Designing a minibinder against 7,8-dihydroneopterin aldolase

The target is 7,8-dihydroneopterin aldolase from an Actinomycetes bacterium.

Target sequence: MDRITIRGLVARTSVGVSTEERARPQTVVIDIVIEADLAPAGRSDDLADTISYSEVTAEVAGLVASSSASLLEHLAERIATELLARHDARNVVVEIGKEPPPVPQDVAGISVRIERPGAPEV

Starting binder sequence: GETPQQKANRIYIKDDREELEVLYARLARLLKEREESGGRPSAELRFEIRKTQLQIKVERQAIAELEQ

This is the structural model for those sequences.
């Protein structure tokens, strides 16, 4: 399946279990894969025939910046839901992480990765 | 004394600076790897350098905002 990939989108978001954690924005790194048939746009050279990575990037950045969530899983779910609602994607993969992670152990990074299929074709 | 918000900001700046120090150490290691590649770093190494630089930029901006 053809795909559009956005790697390393750095944003700040209010995420954390406690009210205190959410009061201070934290830096997260987001990776997005959008699976869709890109052949029409490849043939036409027409922006109307593709999923705009500029629009996707802006939508995700705006959603993340305005979010207040307890879990990275919830933020990832909201991103995937929004992208599937706005774009004709067959599948969306969203990964959100903290590097360095907010844990005392020696871990290079912590992330959550989800995959959500688009609506079935009729 | 210090207001609750002023105390919170001081703690937030400390936390952001600690994260920033980790990112600087990571960047230094990645730049050394690039130097050792003889001017031909892998695409993944180039990406990791850029990502780390972006994380540093965002952390520095956050600290600057809290210090104002």
């Amino acid at each position: 399946m053809d795909r559009i990939t956005i790697r390393g989108l750095v944003a700040r978001t209010s995420v954390g279990v406690s009210t205190e954690e959410r009061a201070r924005p934290q830096t997260v790194v987001i990776d997005i894969v959008i699976e869709a048939d890109l052949a029409p746009a490849g043939r036409s050279d027409d922006l109307a025939d593709t999923i705009s990575y500029s629009e996707v990037t802006a939508e995700v950045a705006g959603l993340v910046a305005s979010s207040s969530a307890s879990l990275l899983e919830h933020l990832a779910e909201r991103i995937a839901t929004e992208l599937l609602a706005r774009h004709d994607a067959r599948n969306v993969v969203v990964e959100i992480g903290k590097e360095p992670p907010p844990v005392p152990q020696d871990v290079a990074g912590i992330s959550v990765r989800i995959e959500r299929p688009g609506a079935p074709e009729v | 004394g210090e207001t609750p918000q002023q105390k919170a900001n001081r703690i937030y700046i400390k936390d952001d600076r600690e994260e920033l120090e980790v990112l600087y150490a990571r960047l230094a290691r990645l730049l050394k790897e690039r130097e050792e590649s003889g001017g031909r770093p892998s695409a993944e190494l180039r990406f990791e350098i850029r990502k780390t630089q972006l994380q540093i930029k965002v952390e520095r901006q956050a600290i600057a905002e809290l210090e104002q």

All structures and binding effects described here are computed predictions, and none is an experimental measurement.

Problem 1. The starting binder is the first working design. What happens when its Val58, on helix 2, is swapped for glutamate (Val58Glu)?

Solution. The modelled interaction gets much weaker. Val58 rests against the target's Val10, Arg12 and Thr27, whereas the variant has no reliable placement on the target. A charged group is probably costly to bury beside Val10, even with an arginine nearby. The swap is dropped.

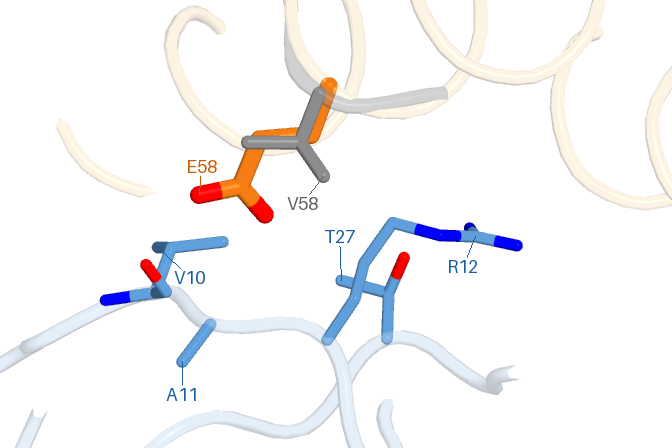
Val58Glu laid onto the earlier pose near Val10, Arg12 and Thr27, with the old side chain gray, the new one orange and target residues blue. The close-ups each come from a single predicted structure, whose polar contacts are dashed; the text follows the consensus of the predictions, so the two can differ.

Problem 2. What does Glu19Ser do on the binder's helix 1?

Solution. The calculation is essentially indifferent. Glu19 forms a salt bridge with the target's Lys98 and lies against its Pro100. Serine keeps only the proline contact, which suggests that this bridge contributes little. The working design stays as it is.

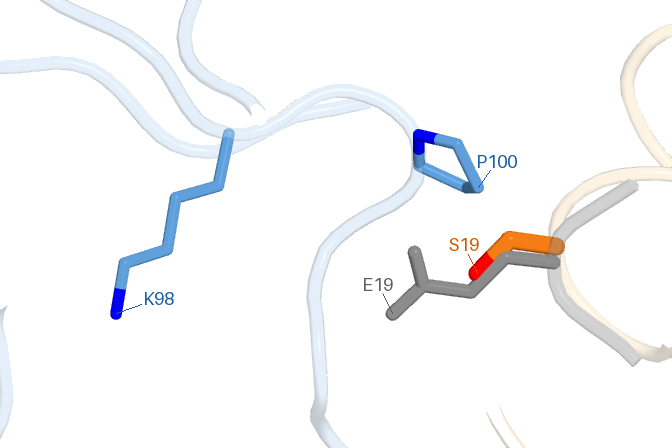
Glu19Ser with the target's Lys98 and Pro100.

Problem 3. How does the binder fare with Lys51Leu and Val58Ile, both on helix 2?

Solution. The pair is strongly disfavored by the calculation, and no dependable complex emerges. Lys51 had lain against the target's Val29 and paired with its Glu99, a bridge leucine cannot make. Isoleucine adds bulk where Val58 met the target's Val10, Arg12 and Thr27. Either could be responsible, and neither is kept.

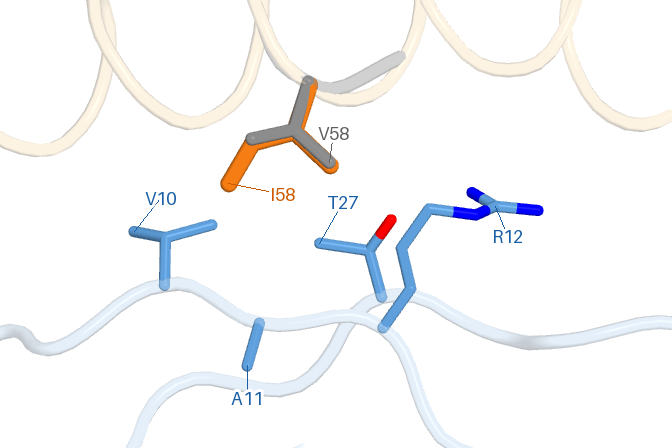
Val58Ile overlaid on the earlier pose, with the target's Val10, Arg12 and Thr27.

Problem 4. What follows from combining Glu19Ile on helix 1 with Glu59Gln on helix 2?

Solution. The modelled interaction gets weaker, and both swaps are discarded. Glu19 had contacted the target's Lys98 and Pro100, and Glu59 had hydrogen-bonded to its Thr27; the variant's position is uncertain. Serine was tolerated at 19, so losing that charge alone is an unlikely explanation. Isoleucine's branched shape or the neutralized position 59 may matter more.

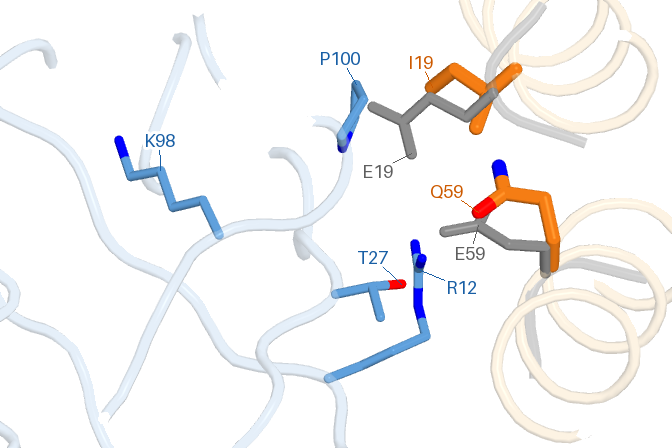
Glu19Ile and Glu59Gln with the target's Arg12, Thr27, Lys98 and Pro100.

Problem 5. What is the effect of Asp16Asn with Val22Thr, both on helix 1?

Solution. The calculation disfavors them heavily and cannot place the binder with confidence. Both swaps preserve shape but alter chemistry. Asparagine lacks the charge that paired Asp16 with the target's Arg24, and threonine brings a hydroxyl to where Val22 touched the target's nonpolar Pro100. Their effects cannot be separated, and the working design is unchanged.

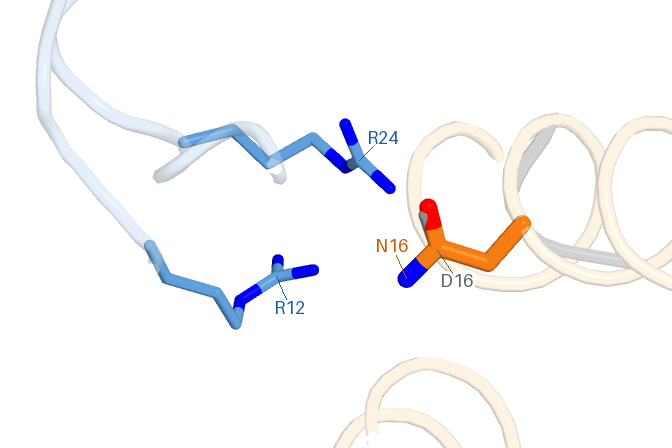
Asp16Asn superposed on the earlier pose, with the target's Arg12 and Arg24.

Problem 6. How do Lys51Gly and Gln55Glu, a turn apart on helix 2, affect the design?

Solution. A much weaker modelled interaction results, with no trustworthy pose. Glycine removes the side chain that reached the target's Val29 and Glu99, and it tends to loosen helices. Gln55 had touched the target's Val10 and Val29 and hydrogen-bonded to the Glu99 backbone, so glutamate there would bring like charges together. Both are plausible causes, and both are dropped.

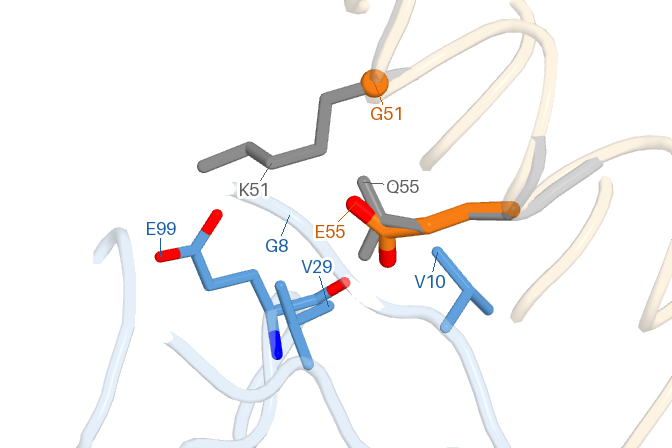
Lys51Gly and Gln55Glu laid onto the earlier pose, with the target's Gly8, Val10, Val29 and Glu99.

Problem 7. What comes of Phe47Tyr on helix 2?

Solution. The modelled interaction is about as strong as before. Both rings lie against the target's Arg7 and Gly8, and tyrosine adds a hydrogen bond to the Gly8 backbone. The binder's Glu19 also picks up a salt bridge with the target's Arg24. The new polar contacts may only repay the cost of shedding water. Phe47 stays.

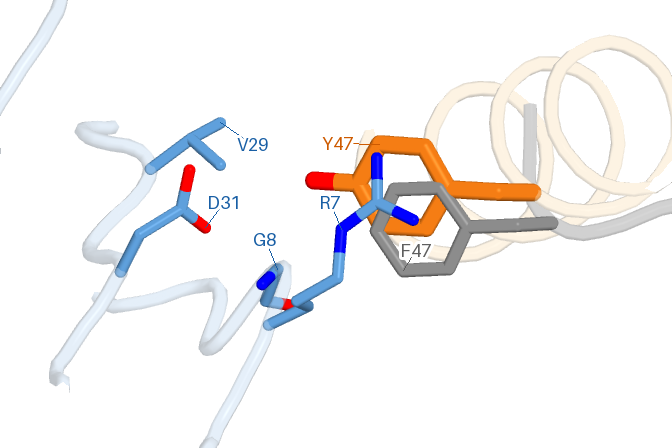
Phe47Tyr with the target's Arg7, Gly8, Val29 and Asp31.

Problem 8. How does the calculation treat Lys51His on helix 2?

Solution. This swap is sharply disfavored and leaves no convincing complex. Histidine is shorter than lysine and mostly uncharged, so it probably cannot both cover the target's Val29 and pair with its Glu99. Because it comes alone, the swap shows that position 51 is sensitive, which could also account for rounds 3 and 6. Lys51 is retained.

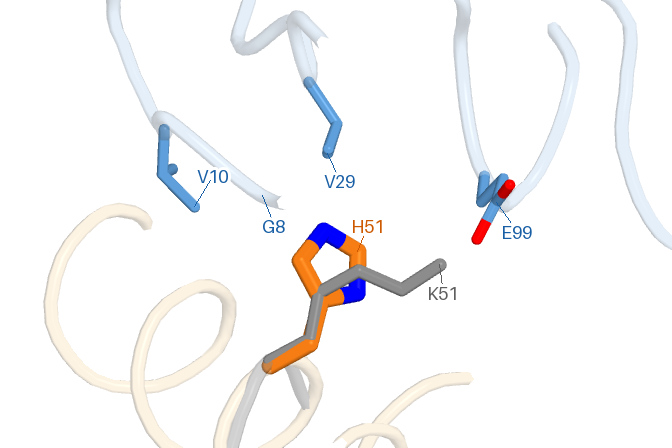
Lys51His overlaid on the earlier pose, with the target's Gly8, Val10, Val29 and Glu99.

Problem 9. What does Tyr12Asn do on helix 1?

Solution. The modelled interaction gets weaker, and the swap is set aside. The binder's Tyr12 leans on the target's Arg24, while the asparagine variant has no well-defined pose. The smaller side chain may give up packing that this particular design relies on.

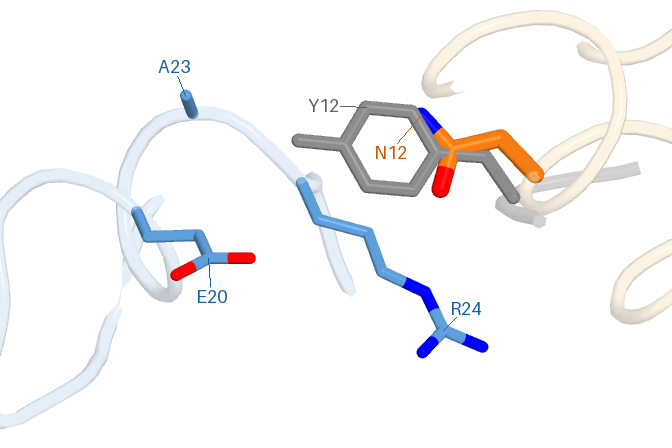
Tyr12Asn with the target's Glu20, Ala23 and Arg24.

Problem 10. What happens with Glu44Ile and Phe47Leu together on helix 2?

Solution. The calculation strongly disfavors the combination, which is not kept. Glu44 had formed a salt bridge with the target's Arg7, and Phe47 had covered Arg7 and Gly8. The variant lacks both the charge and the flat ring and finds no reliable position, but which loss matters more is unresolved.

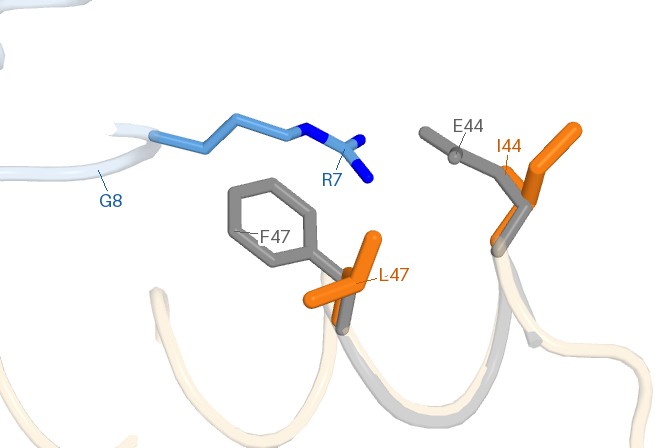
Glu44Ile and Phe47Leu superposed on the earlier pose, with the target's Arg7 and Gly8.

Problem 11. How does the design respond to Phe47Gln and Leu54Phe on helix 2?

Solution. Here the modelled interaction gets far weaker, and the placement is uncertain. Glutamine removes the ring from the target's Arg7 and Gly8, while phenylalanine adds bulk where Leu54 met its Val10. Rounds 7 and 10 also fit a preference for an aromatic residue at 47, though no round removes the ring alone. Both swaps are dropped.

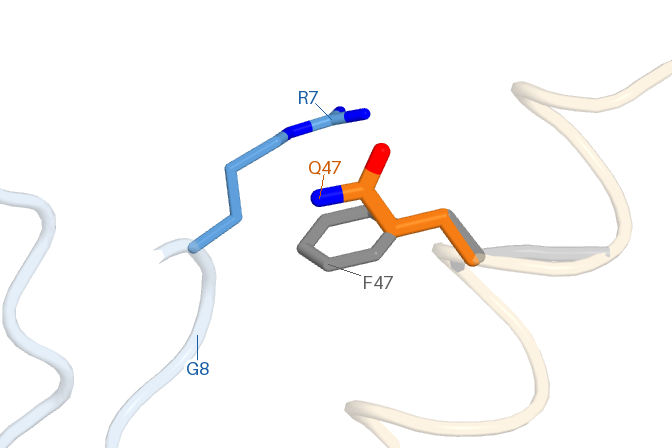
Phe47Gln laid onto the earlier pose, with the target's Arg7 and Gly8.

Problem 12. What is the result of Gln55Val on helix 2?

Solution. The modelled interaction gets stronger. Valine gives up glutamine's hydrogen bond to the backbone of the target's Glu99 and its contact with Val29, and sits against Val10, Thr27 and Glu99. A compact nonpolar group probably suits this strand surface better than an amide. The binder's Glu19 also bridges to the target's Arg24, although that brought no net gain in round 7. Val55 joins the working design.

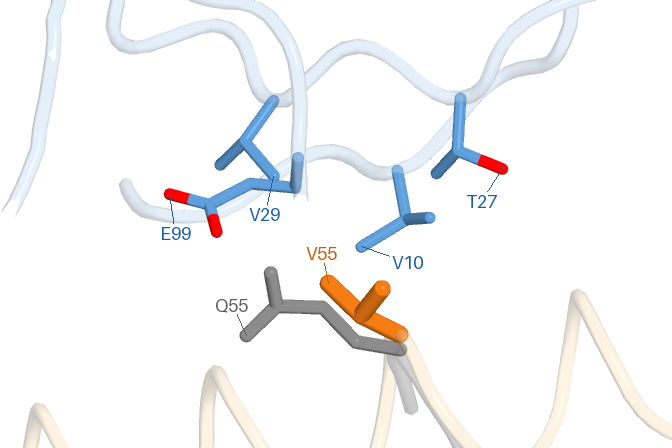
Gln55Val with the target's Val10, Thr27, Val29 and Glu99.

Problem 13. What do Asp15Gly on helix 1 and Leu66Tyr on helix 2 do together?

Solution. The pair is favored by the calculation and carried forward. Asp15 had packed and formed a salt bridge with the target's Arg24, which glycine only grazes. Leu66 had no lasting contact, but tyrosine hydrogen-bonds to the target's Arg12. The binder's Tyr12 gains contact with the target's Pro25, and its Glu59 trades a bridge with Arg12 for packing against Thr27. The benefit could come from either swap or from this rearrangement.

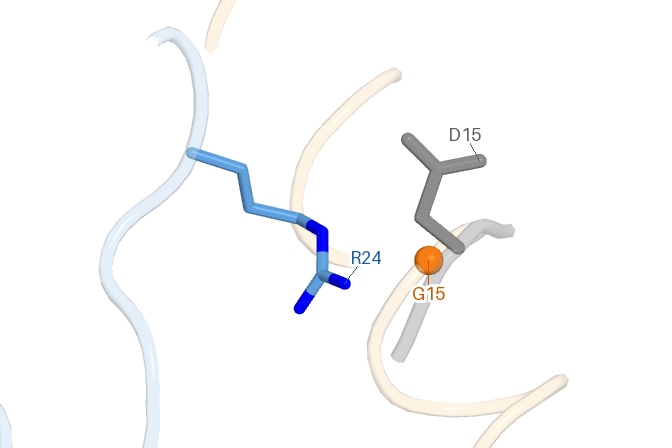
Asp15Gly with the target's Arg24.

Problem 14. How do Tyr12Phe on helix 1 and Ala62Ile on helix 2 fare?

Solution. They make the modelled interaction much weaker, and neither is adopted. Phenylalanine keeps tyrosine's packing against the target's Ala23, Arg24 and Pro25 but loses its hydrogen bond to the Ala23 backbone. Isoleucine presses on the target's Arg12, which alanine only brushed, while the binder's Leu54 and Glu59 lose packing with Val10 and Thr27, respectively. The added bulk may displace helix 2, but the contacts do not settle the cause.

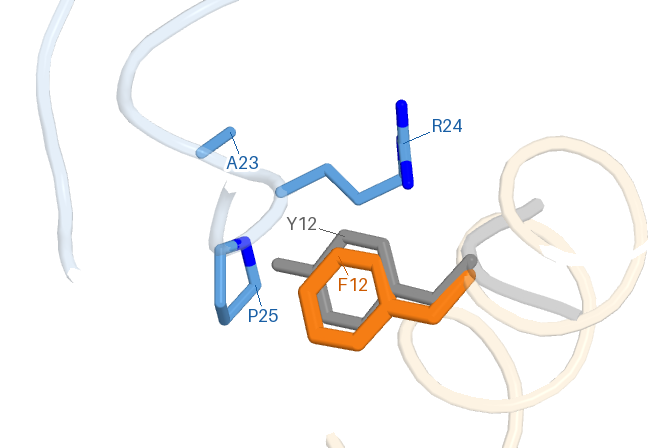
Tyr12Phe with the target's Ala23, Arg24 and Pro25.

Problem 15. What happens when Tyr12Asn is paired with Glu19Asp on helix 1?

Solution. The modelled interaction gets stronger, and both swaps enter the working design. Asn12 touches only the target's Arg24, giving up tyrosine's contacts with Ala23 and Pro25. Asp19, like glutamate, bridges to Arg24 and lies against Pro100. The binder's Glu59 regains its bridge with the target's Arg12, while the same Leu54 and Glu59 packing is lost as in round 14. These contacts do not readily explain the gain. Tyr12Asn was disfavored in round 9, so its effect seems to depend on the surrounding sequence.

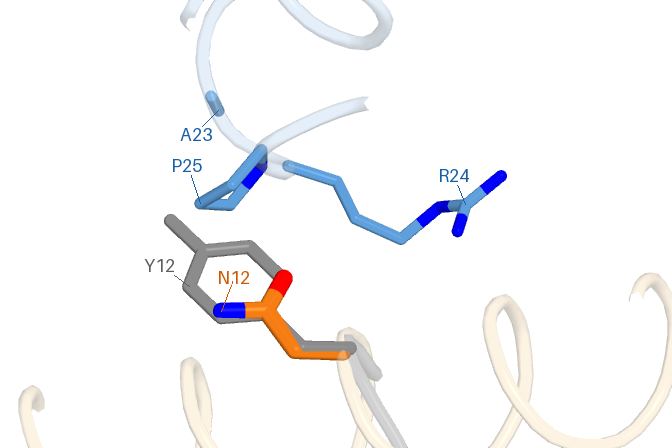
Tyr12Asn with the target's Ala23, Arg24 and Pro25.

Problem 16. What does Ala8Gln do, early in helix 1?

Solution. The calculation favors it. Alanine made no consistent contact with the target, whereas the longer glutamine reaches the target's Ala23. This probably extends the interface with a side chain that is comfortable partly in water. Gln8 is carried forward.

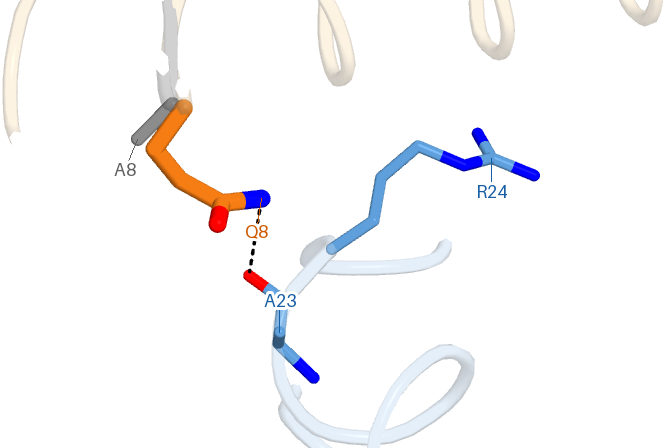
Ala8Gln with the target's Ala23 and Arg24.

Problem 17. What is the effect of Gln8Tyr at that same position?

Solution. The modelled interaction gets weaker. Glutamine's packing against the target's Ala23 gives way to glancing contacts with Ala23 and Pro25, suggesting that the rigid ring fits less well than a flexible chain. A salt bridge from the binder's Glu44 to the target's Arg7 reappears without making up the difference. Gln8 remains.

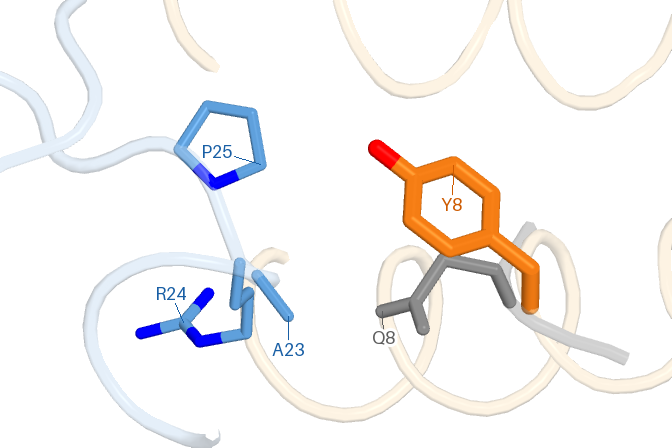
Gln8Tyr with the target's Ala23, Arg24 and Pro25.

Problem 18. How does the design fare with Val22Pro on helix 1 and Lys51Glu on helix 2?

Solution. These swaps are heavily disfavored by the calculation, and no credible pose is found. Proline is likely to distort the helix where Val22 met the target's Pro100. Glutamate replaces the lysine that contacted the target's Val29 and Glu99, turning a salt bridge into probable repulsion. Either might suffice, and both are discarded.

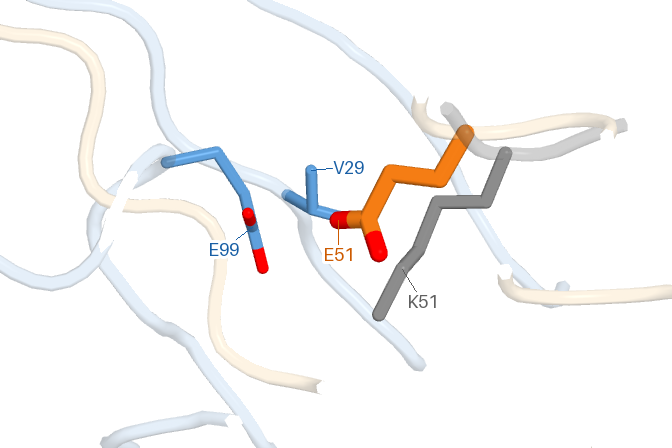
Lys51Glu overlaid on the earlier pose, with the target's Val29 and Glu99.

Problem 19. What comes of Leu54Arg on helix 2?

Solution. The modelled interaction is practically unchanged. In the working design, Leu54 only skims the target's Gly8 and Val10, and arginine instead hydrogen-bonds to the Gly8 backbone. One modest contact seems to replace another, and Leu54 is kept.

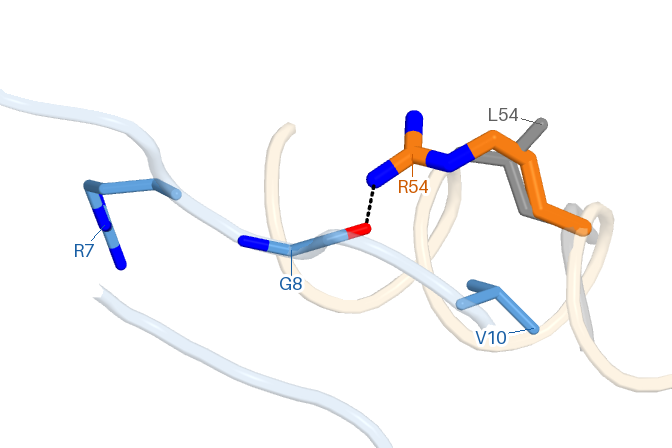
Leu54Arg with the target's Arg7, Gly8 and Val10.

The best design overall is the one from round 16, carrying Ala8Gln, Tyr12Asn, Asp15Gly, Glu19Asp, Gln55Val and Leu66Tyr. Its modelled interaction is far stronger than the starting binder's, and its interface is predicted with confidence.

Final binder sequence: GETPQQKQNRINIKGDREDLEVLYARLARLLKEREESGGRPSAELRFEIRKTQLVIKVERQAIAEYEQ

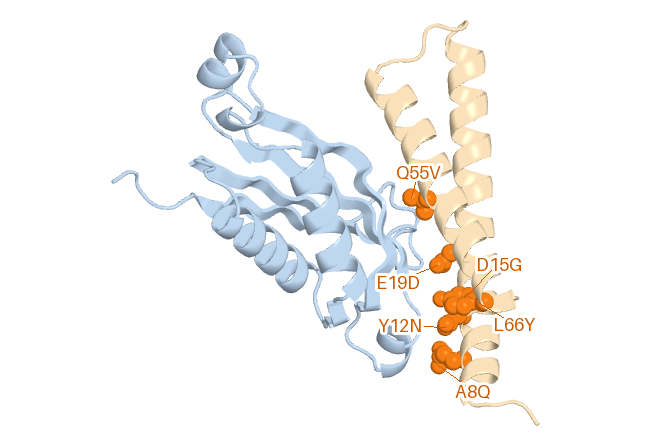
The whole final complex, with the target pale blue, the binder pale orange and side chains that differ from the start as orange spheres.

The predictions favor a binder with compact nonpolar side chains over the target's strands and complementary charges around them. On helix 2, Val55 and Val58 cover the target's Val10, and Lys51 lies across Val29 to pair with Glu99. An aromatic ring at 47 covers the target's Arg7 and Gly8, while Glu59 engages its Arg12 and Thr27.

On helix 1, the favored design sets Asp16 against the target's Arg12 and Arg24, Asp19 against Arg24, and Arg26 against Glu99. The binder's Val22 and Leu23 pack against the target's Pro100, and its flexible Gln8 reaches Ala23. Position 12 depends on context, with asparagine beside the target's Arg24 in the final design. Gly15 and Tyr66 were favored only as a pair, and Tyr66's hydrogen bond is not among the final steady contacts.

The calculations argue most clearly against replacing Lys51, placing an acid at 58, or putting tyrosine at 8. Paired swaps also counsel caution about removing the ring at 47, neutralizing 16 or 59, adding bulk at 62, and placing threonine or proline at 22. An extra hydrogen bond, as at 47 or 54, is not in itself enough to strengthen predicted binding.